# Editing an antibody Fv against a general stress protein from Bacillales

## The starting design

The starting design was an antibody Fv of 228 residues, modelled against a general stress protein from Bacillales. The target sequence may represent just one domain of that protein.

Target sequence: MKEIKSIEDWESVVEQSNEESVFLLKHSSTCPVSAAGYHAFEKFETDIPKYYLVVQASRPLSNEVASDLGIRHESPQLFLLKDGKAVWNASHYSISNSKIKLAVEANG

Starting design: VH: QVQLQESGAGLVKPSETLSLTCGVAGGSISGYFWSWIRQPPGKGLEWIGEISSVGYTNYNPSLKSRVTISVDTSKSQFSLKLSSVTAADTAVYYCARLVEGYYDSNYFDYWGQGTLVTVSS VL: DIQMTQSPSILSASVGDRVTITCRASQSIYNYLAWYQQKPGKAPTLVIYDATSLQSGVPSRFSGTESGTEFTLTISSLQPDDFATYYCQQSFSSTITFGQGTKLEIK

The predicted pose of the binder on its target:
């Protein structure tokens, strides 16, 4: 998984999503639930590119992602992005291998 | 210093549409969610809904069928329309900005001063 | 929707008292809770965010606690400026909800 930290990194991820689906995880460094979600997502095997941000380290980026996607911030929060939009998202304990797998099967 | 200011008619007739605009000054409208919140006289706060700077909306389910929130980034404004009003819609209406807390809650850091809208014939 | 139930609805107290206001969520909301103070004719102002974090500029006599679905706002030594109505607010669900309010009155 690759960390993004800046608005510029986010713009590149959005542009990449116009060509292929990408994942983005919002991870909280202060939250045990987020650590569990991070590990579940990290272990999920896929060819889909995986990105994450650490909300405490990149708070302006976290705000921008929420506004640009139109989905209010939570942590942990996982997005499947396609054509600059979140076609699926999950938060907290809904970030699980089985639910990520269903999202990939339904949205690609 | 971000400042929010509600504007619109203070008196609306029953069955008509309540229409308000929130002007945002001293900061960017981009990168945030913006909300409308109301308070009937002597009563508690009710969240009406929100809009992102790019136009995504979420509405309170109890009001969703009557609510439209829109944003005009070129004017640094967002607006509320509430259709088919009754006396129960008489309230002080606030606009507010939503932000993330350090430990990930969402809260309103800036509020307008509020405007009373009375629904009366 | 997540219901936020505040108690008491009205609290009478004297300057110098320690007061506690409670907010209970109908389900887990993690730390996604804020407390607001509202004085008559004014917009609410933030007191506590993230359940326990004190907003900048708010006196240190204010504190927040979280235990399961129960949240408290405590004022350790009540001052005249603290007589107001207090609201909790959850941001866990897509529908933001407030508690019904607690009016803190002079005894």
């Amino acid at each position: 998984m690759k960390e993004i930290k800046s608005i510029e990194d986010w713009e590149s991820v959005v542009e990449q999503s116009n060509e292929e689906s990408v994942f983005l995880l919002k991870h909280s460094s202060t939250c045990p639930v987020s650590a569990a979600g991070y590990h579940a997502f990290e272990k999920f095997e896929t060819d889909i590119p995986k990105y994450y941000l650490v909300v405490q380290a990149s708070r302006p980026l976290s705000n921008e992602v929420a506004s640009d996607l139109g989905i209010r911030h939570e942590s942990p929060q996982l997005f499947l992005l396609k054509d600059g939009k979140a076609v699926w998202n999950a938060s907290h304990y809904s970030i699980s291998n089985s639910k990520i797998k269903l999202a990939v099967e339904a949205n690609g | 210093q971000v400042q929010l200011q509600e504007s619109g008619a203070g008196l609306v007739k029953p069955s008509e549409t309540l229409s308000l605009t929130c002007g945002v000054a001293g900061g960017s409208i981009s990168g945030y969610f913006w909300s409308w919140i109301r308070q009937p006289p002597g009563k508690g706060l009710e969240w009406i809904g929100e809009i992102s700077s790019v136009g995504y909306t979420n509405y309170n389910p109890s009001l969703k069928s009557r609510v439209t929130i829109s944003v005009d980034t070129s004017k640094s404004q967002f607006s509320l329309k509430l259709s088919s009003v009754t006396a129960a819609d008489t309230a002080v209406y606030y606009c507010a900005r939503l932000v993330e807390g350090y430990y990930d809650s969402n809260y309103f850091d800036y509020w307008g001063q509020g405007t009373l809208v009375t629904v009366s014939s | 929707d997540i219901q936020m139930t505040q108690s008491p609805s009205i609290l009478s107290a004297s300057v110098g008292d320690r007061v506690t206001i409670t907010c209970r969520a109908s389900q887990s909301i993690y730390n996604y809770l804020a407390w607001y103070q509202q004085k008559p004719g004014k917009a609410p102002t933030l007191v506590i965010y993230d359940a326990t974090s004190l907003q900048s500029g708010v006196p240190s006599r204010f504190s927040g606690t979280e235990s399961g679905t129960e949240f408290t706002l405590t004022i350790s030594s009540l001052q005249p400026d603290d007589f107001a109505t207090y609201y909790c607010q959850q941001s866990f669900s897509s529908t933001i909800t407030f508690g019904q309010g607690t009016k803190l009155e002079i005894k």

Nothing was assayed: every structure and every effect on binding was predicted by a model. Binder residues carry the prefix HC (heavy chain) or LC (light chain), and residues without a prefix belong to the target. Numbering runs sequentially along each chain.

The Fv gathered around the target's Arg72. HC Glu50 formed a salt bridge with it, the backbones of LC Ser93 and LC Ser94 hydrogen-bonded to it, and HC Phe33, HC Leu98, HC Asn106 and LC Ile96 lay against it. CDR-H2 followed the stretch from Ser67 to Gly70, where a target helix ended. CDR-H3 reached across Thr30, Arg59, Asn63 and His73, while CDR-L1 met Ser75 and His92.

Each candidate was made from the best design so far, the incumbent, and compared with it.

## Candidate 1: HC E100Y

The HC E100Y variant was a keeper, predicted to bind the target better, and it became the incumbent.

In CDR-H3, HC Glu100 had formed salt bridges with Lys26 and Arg59. Tyrosine gave these up, but still lay against Arg59, Asn63 and His73 and hydrogen-bonded to Ser62 and Asn63. Elsewhere, LC Tyr30 gained contact with Val33 and Tyr93, while HC Tyr32 and HC Ser52 let go of Ser67. Burying a carboxylate means stripping away its water, a cost that salt bridges do not always repay. A neutral ring with a polar tip may have filled this site more cheaply.

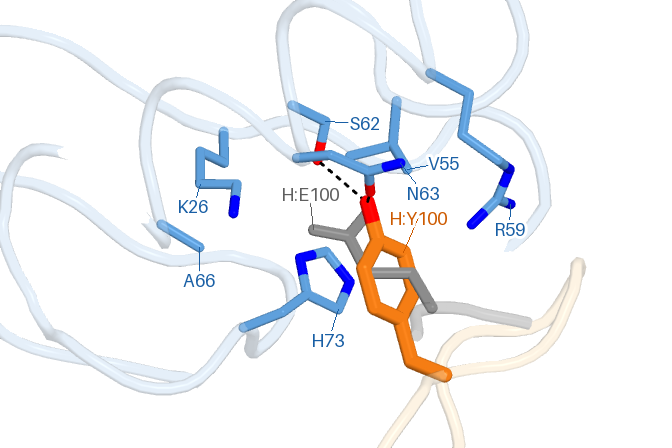
HC E100Y near Lys26, Arg59, Ser62, Asn63 and His73, with the old side chain gray, the new one orange and the target's residues blue. Here and below, any dashes link polar atoms that lie close in one sampled model; the text counts only contacts that most of the models share.

## Candidate 2: HC N58L

Against the target, the HC N58L variant was predicted to perform better than the incumbent, and the edit was carried forward.

This CDR-H2 position only grazed Arg72, whether it held asparagine or leucine. Replacing an amide with a hydrocarbon may have suited the neighbouring binder residues, but the target contacts did not explain the gain.

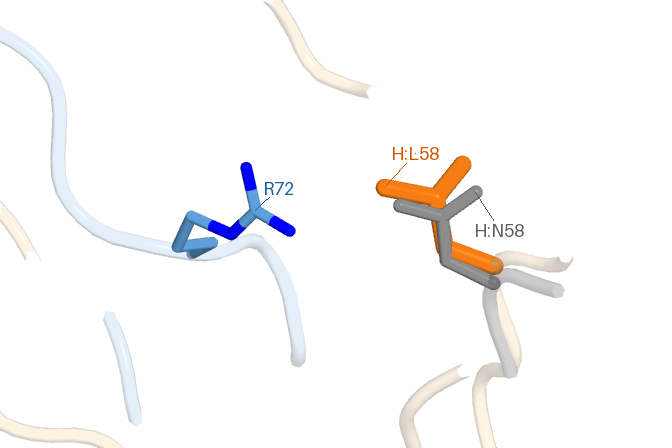
HC N58L shown with the target's Arg72.

## Candidate 3: HC F33E and HC Y102L

When HC F33E and HC Y102L went into the binder, predicted affinity fell sharply, and neither was kept.

HC Phe33 in CDR-H1 had covered Ala66, Gly70, Ile71 and Arg72, whereas glutamate reached only Arg72. In CDR-H3, HC Tyr102 had rested on Gln56 and bonded to it through the backbone, while leucine merely brushed Gln56 and Arg59. New CDR-H2 contacts with Gly70 and Ile71 did not compensate. Putting a charge on a largely nonpolar patch was a plausible cost, although the effects of the two edits could not be separated.

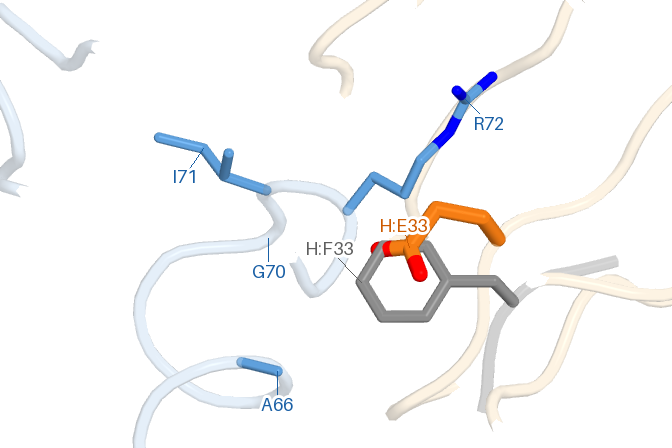
HC F33E beside the target's Ala66, Gly70, Ile71 and Arg72.

## Candidate 4: HC G31P and LC Y30R

The variant with HC G31P and LC Y30R was one to keep, with better modelled binding, and both edits joined the incumbent.

In CDR-H1, HC Gly31 had hardly reached Ser67, whereas proline settled against Asn63. In CDR-L1, LC Tyr30 had touched Val33 and hydrogen-bonded to Tyr93. Arginine kept the Val33 contact and bonded instead to His92 and the backbone of Ser75. The heavy chain also gained contacts with Ser67, Asp68 and Thr30, while LC Phe92 lost its contact with Tyr93 and its backbone bond to His92. Proline may have stiffened its loop, and arginine offered hydrogen-bond donors on a long arm, but the credit belonged to the pair.

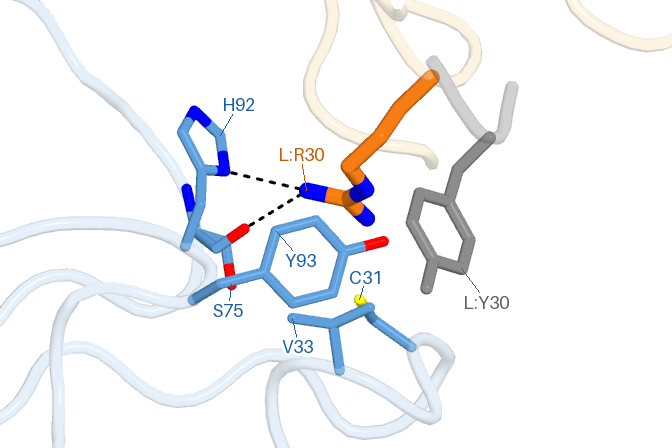
LC Y30R among the target's Val33, Ser75, His92 and Tyr93.

## Candidate 5: HC V54L

The HC V54L variant performed worse against the target than the incumbent in the prediction, and was set aside.

Both valine and leucine at this CDR-H2 position leaned on Asp68, so the extra carbon bought no new partner. Across the interface, LC Arg30 lost touch with Val33. The longer side chain may have nudged the Fv out of position, though the local contacts gave little explanation.

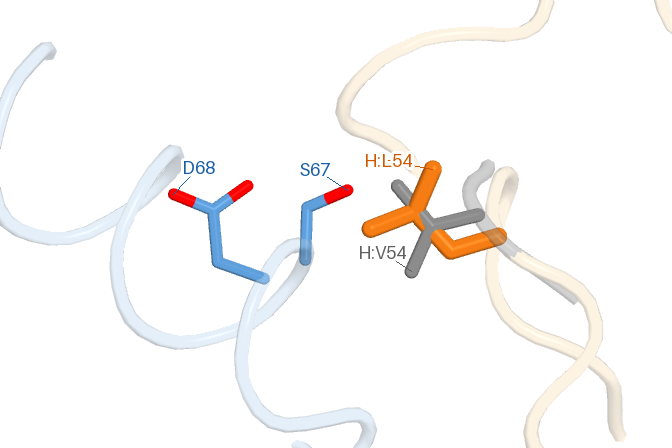
HC V54L next to the target's Ser67 and Asp68.

## Candidate 6: HC S53H

With HC S53H in the binder, computed affinity dropped steeply, so the serine stayed.

HC Ser53 in CDR-H2 had hydrogen-bonded to Ser67. Histidine did so too and also bonded to that residue's backbone, but its neighbours shifted. HC Pro31 lost Asn63, HC Val54 lost Asp68 and HC Tyr56 lost Leu69, while CDR-H2 gained contacts with Gly70 and Ile71. The ring probably needed more room than the end of the helix allowed, so that an added hydrogen bond came at the expense of the surrounding fit.

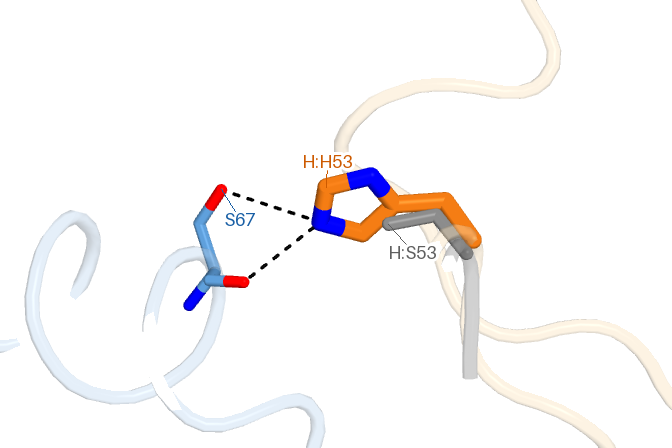
HC S53H at the target's Ser67, with the old binder laid onto the new pose.

## Candidate 7: HC Y100Q

The HC Y100Q variant was dropped, as it was predicted to bind the target far worse.

Glutamine hydrogen-bonded to Arg59 and Asn63 and still touched His73. However, it lacked the tyrosine's close packing against Arg59 and Asn63 and its bond to Ser62. HC Val54 also left Asp68, and a new salt bridge from HC Asp104 to Arg59 did not rescue the design. The site seemed to reward the broad, rigid surface of a ring in addition to polar bonding.

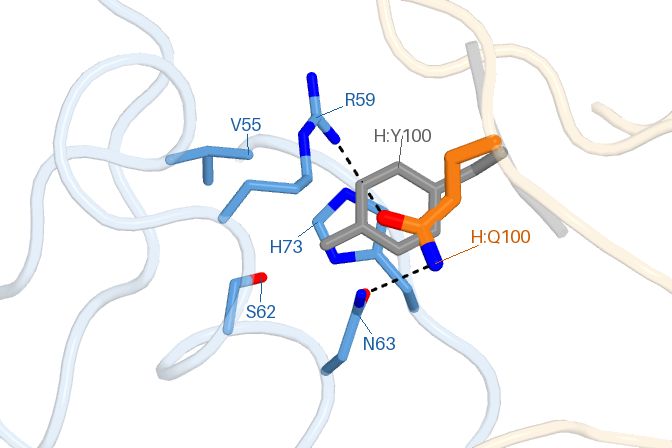
HC Y100Q with the target's Arg59, Ser62, Asn63 and His73.

## Candidate 8: HC Y103L

Against the target, the HC Y103L variant was expected to perform worse than the incumbent, which remained in place.

HC Tyr103 in CDR-H3 had rested against Thr30, and leucine did likewise. The contact that disappeared was elsewhere, between HC Val54 and Asp68. A flat ring may have covered Thr30 or supported the loop better than a branched chain, but the contacts left the cause open.

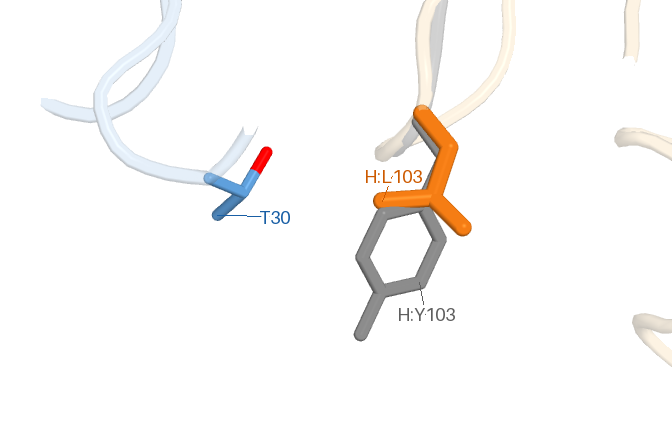
HC Y103L beside the target's Thr30.

## Candidate 9: LC R30G

Putting LC R30G into the binder lowered its predicted affinity, and the edit was discarded.

LC Arg30 had reached Val33, His92 and the backbone of Ser75. Glycine, having no side chain, made no lasting contact with the target. HC Val54 also lost Asp68 and HC Leu98 lost Arg72, although HC Ser52 gained Gly70. The likely cost was the loss of the arginine's hold, perhaps together with a more flexible CDR-L1.

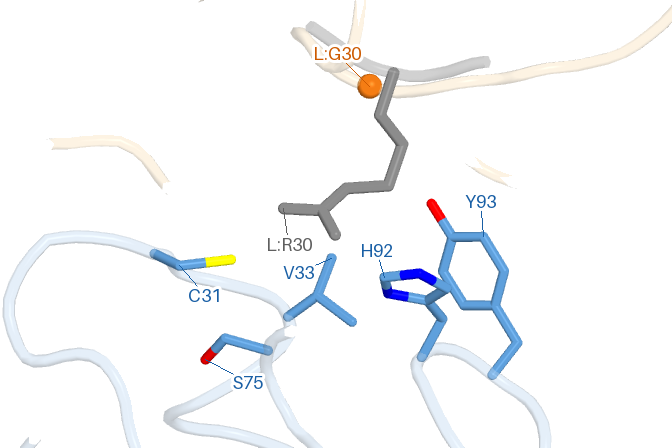
LC R30G near the target's Val33, Ser75, His92 and Tyr93.

## Candidate 10: LC R30N

The LC R30N variant was also one to drop, with weaker modelled binding than the incumbent.

Asparagine hydrogen-bonded to Tyr93 but made none of the arginine's contacts with Val33, Ser75 or His92. It was presumably too short to span them. Taken with the glycine result, this suggested that reach mattered here and that polarity alone was not enough.

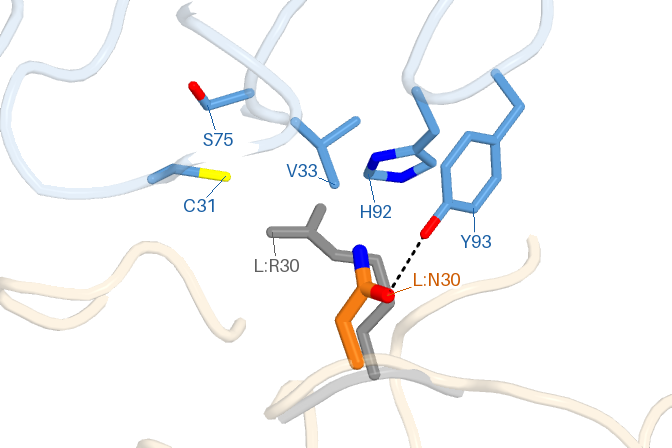
LC R30N with the target's Val33, Ser75, His92 and Tyr93.

## Candidate 11: HC V54P and HC Y100I

The variant carrying HC V54P and HC Y100I was computed to perform far worse than the incumbent, and neither edit was retained.

Proline lay against Ser67, where HC Val54 had met Asp68. Isoleucine kept only His73 among the partners of HC Tyr100, giving up Arg59, Ser62 and Asn63. Arg59 bonded instead to HC Asp104 and the backbone of HC Tyr102. An isoleucine side chain cannot hydrogen-bond, which probably suited this polar site poorly, but the proline may have contributed by reshaping CDR-H2.

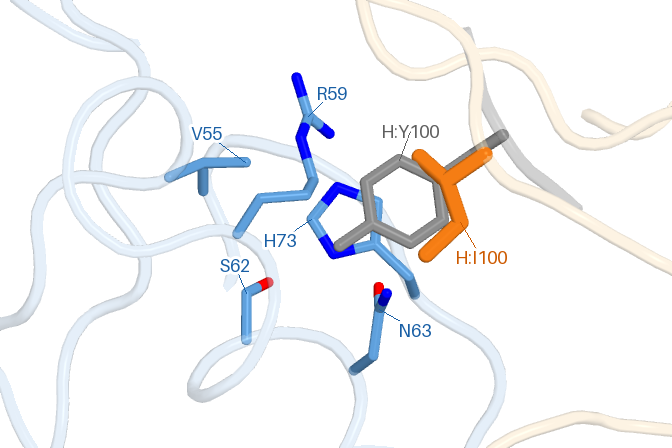
HC Y100I among the target's Arg59, Ser62, Asn63 and His73.

## Candidate 12: HC Y100R

When HC Y100R was introduced, expected affinity fell a long way, and the tyrosine was kept.

Arginine hydrogen-bonded to Ser62, Asn63 and His73, but it brought a positive charge close to Arg59. HC Pro31, HC Ser53 and HC Val54 also lost their contacts along the target helix. Repulsion probably added to the cost of removing the ring. The same amino acid that served at LC position 30 met a very different environment here.

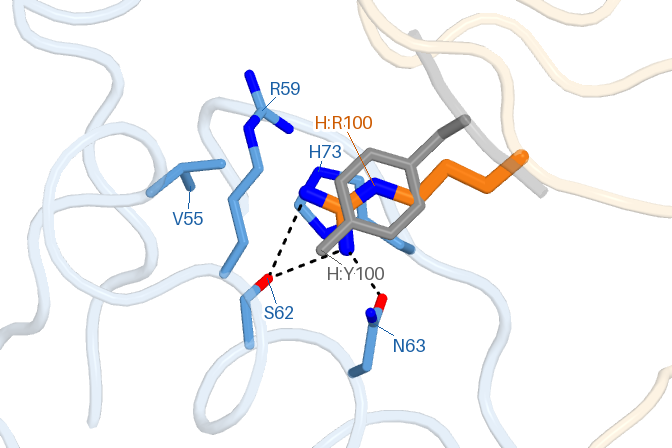
HC Y100R beside the target's Arg59, Ser62, Asn63 and His73.

## Candidate 13: HC E50Y

The HC E50Y variant was rejected, with far worse predicted binding.

HC Glu50 in CDR-H2 had supplied the salt bridge to Arg72. With tyrosine there, the Fv could not be placed reliably on the target, so no new contacts could be read. The edit likely left an enclosed arginine without its countercharge while crowding the space around it. Exchanging glutamate for tyrosine had helped at HC position 100, so the two glutamates were evidently not equally dispensable.

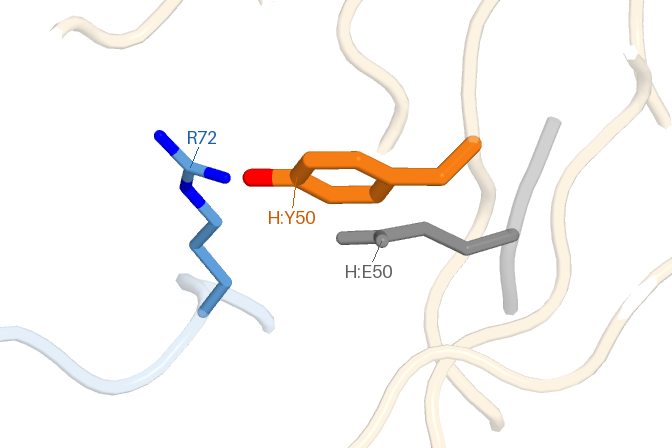
HC E50Y shown with the target's Arg72.

## Candidate 14: LC I96Q

Against the target, the LC I96Q variant was predicted to perform much worse than the incumbent, and it went no further.

LC Ile96 in CDR-L3 had lain against Arg72, and glutamine kept that contact. HC Tyr100, however, left Arg59 and gained contacts with Arg72 and the backbone of His73, while HC Val54 lost Asp68. A flexible amide may have made a poorer wall for the Arg72 pocket than a compact hydrocarbon, with effects that spread into CDR-H3.

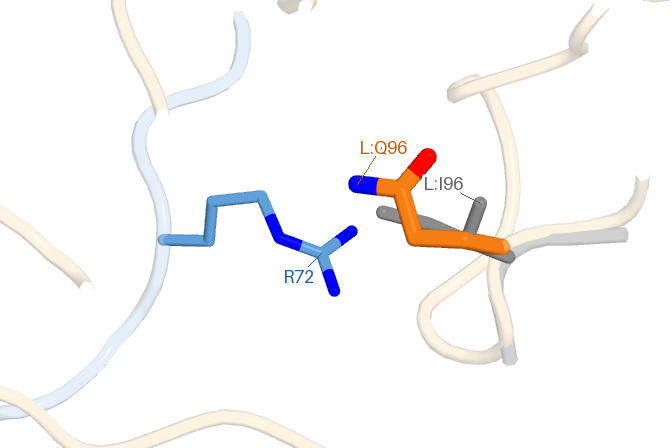
LC I96Q next to the target's Arg72.

## Candidate 15: HC P31S and HC F33Q

With HC P31S and HC F33Q in the binder, modelled affinity fell heavily, and the incumbent stood.

Serine lost the proline's contact with Asn63 and only skimmed Ser67. Glutamine retained Arg72 but left Ala66, Ser67, Gly70 and Ile71, all of which HC Phe33 had covered. CDR-H2 contacts again shifted from the helix toward Gly70 and Ile71. Both candidates with a polar replacement for HC Phe33 thus fared badly, which suggested a need for the ring, although each carried a second edit.

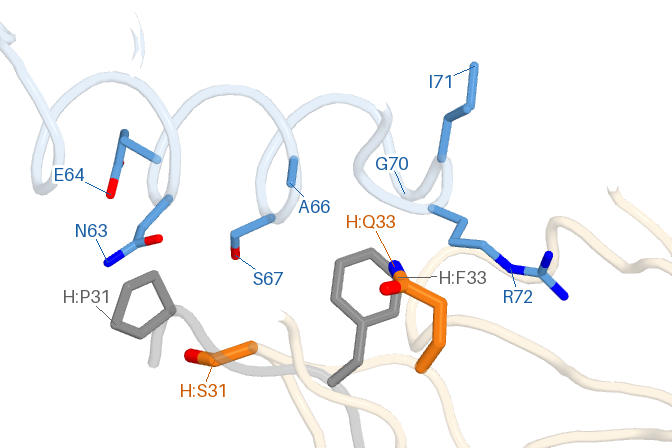
HC F33Q and HC P31S along the target's Asn63, Ala66, Ser67, Gly70, Ile71 and Arg72.

## Candidate 16: HC V54Y and LC I96W

The variant with HC V54Y and LC I96W was dropped, being predicted to bind far worse.

HC Val54 had touched Asp68, and LC Ile96 had flanked Arg72. With large aromatic side chains at both sites, no trustworthy arrangement of the complex emerged. Crowding was a reasonable guess, but it could not be assigned to either position.

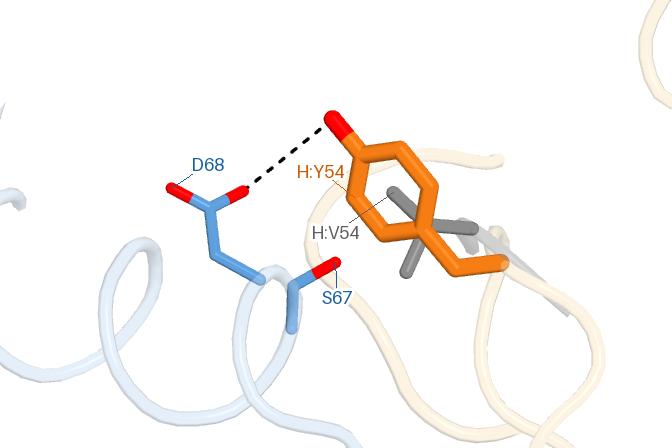
HC V54Y shown with the target's Ser67 and Asp68.

## Candidate 17: HC Y100I and HC Y102S

The variant combining HC Y100I and HC Y102S performed far below the incumbent in the prediction, and was not adopted.

Isoleucine again touched only His73. Serine lost the contacts of HC Tyr102 with Thr30 and Gln56, making a backbone hydrogen bond to Arg59 instead. HC Tyr103 also came away from Thr30, and CDR-H2 lost Asp68 and Leu69. Removing both rings probably stripped CDR-H3 of much of its fitted surface, though the share of each edit was unresolved.

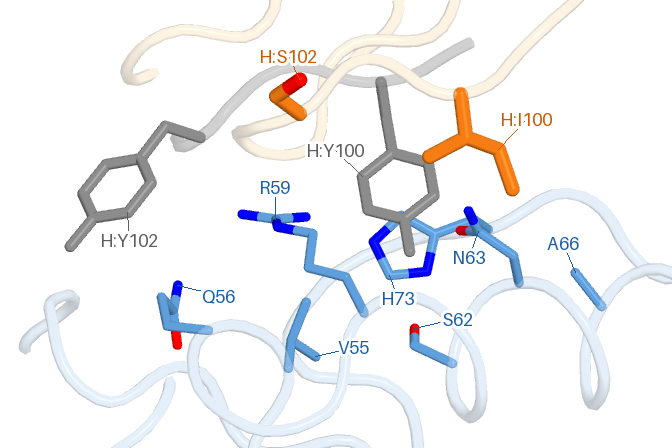
HC Y100I and HC Y102S near the target's Gln56, Arg59, Ser62, Asn63 and His73.

## The final design: HC G31P, HC N58L, HC E100Y and LC Y30R

Candidate 4 was the best design overall, carrying HC G31P, HC N58L, HC E100Y and LC Y30R. It was predicted to bind far better than the starting design, and its interface was modelled with confidence.

Final design: VH: QVQLQESGAGLVKPSETLSLTCGVAGGSISPYFWSWIRQPPGKGLEWIGEISSVGYTLYNPSLKSRVTISVDTSKSQFSLKLSSVTAADTAVYYCARLVYGYYDSNYFDYWGQGTLVTVSS VL: DIQMTQSPSILSASVGDRVTITCRASQSIRNYLAWYQQKPGKAPTLVIYDATSLQSGVPSRFSGTESGTEFTLTISSLQPDDFATYYCQQSFSSTITFGQGTKLEIK

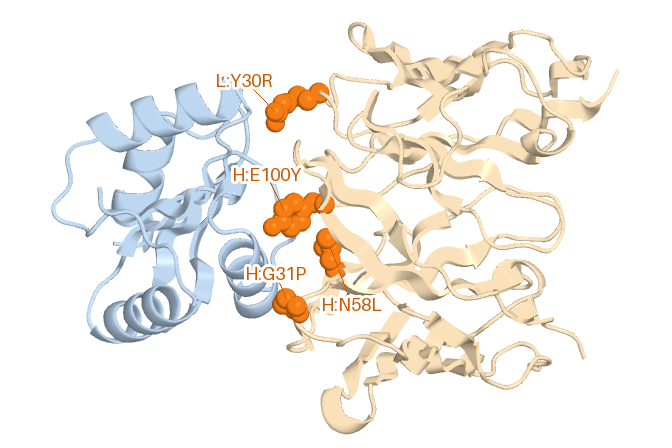
The whole final complex, with the target pale blue, the binder pale orange and the side chains that differ from the start as orange spheres.

## What this target wanted from a binder

The predictions favored a snug pocket for the target's Arg72, with an acid at HC position 50 and a compact hydrophobic side chain at LC position 96. Paired edits also pointed to an aromatic ring at HC position 33, covering the patch from Ala66 to Arg72.

Against Arg59, Ser62, Asn63 and His73, they favored tyrosine at HC position 100, which combined a ring with hydrogen bonding and outranked glutamate, glutamine and arginine. Tyrosine was also preferred to leucine at HC position 103, while the support for HC Tyr102 and HC Pro31 came only from paired edits. LC position 30 did best with the long arm of arginine reaching Ser75 and His92. Along Ser67 and Asp68, the small HC Ser53 and HC Val54 were preferred, and HC Leu58 helped for reasons the contacts did not reveal.

The changes to avoid, on these predictions, were added bulk at the end of that helix, a positive charge beside Arg59, a short side chain at LC position 30, removal of the CDR-H3 rings, and loss of the countercharge or nonpolar lining around Arg72.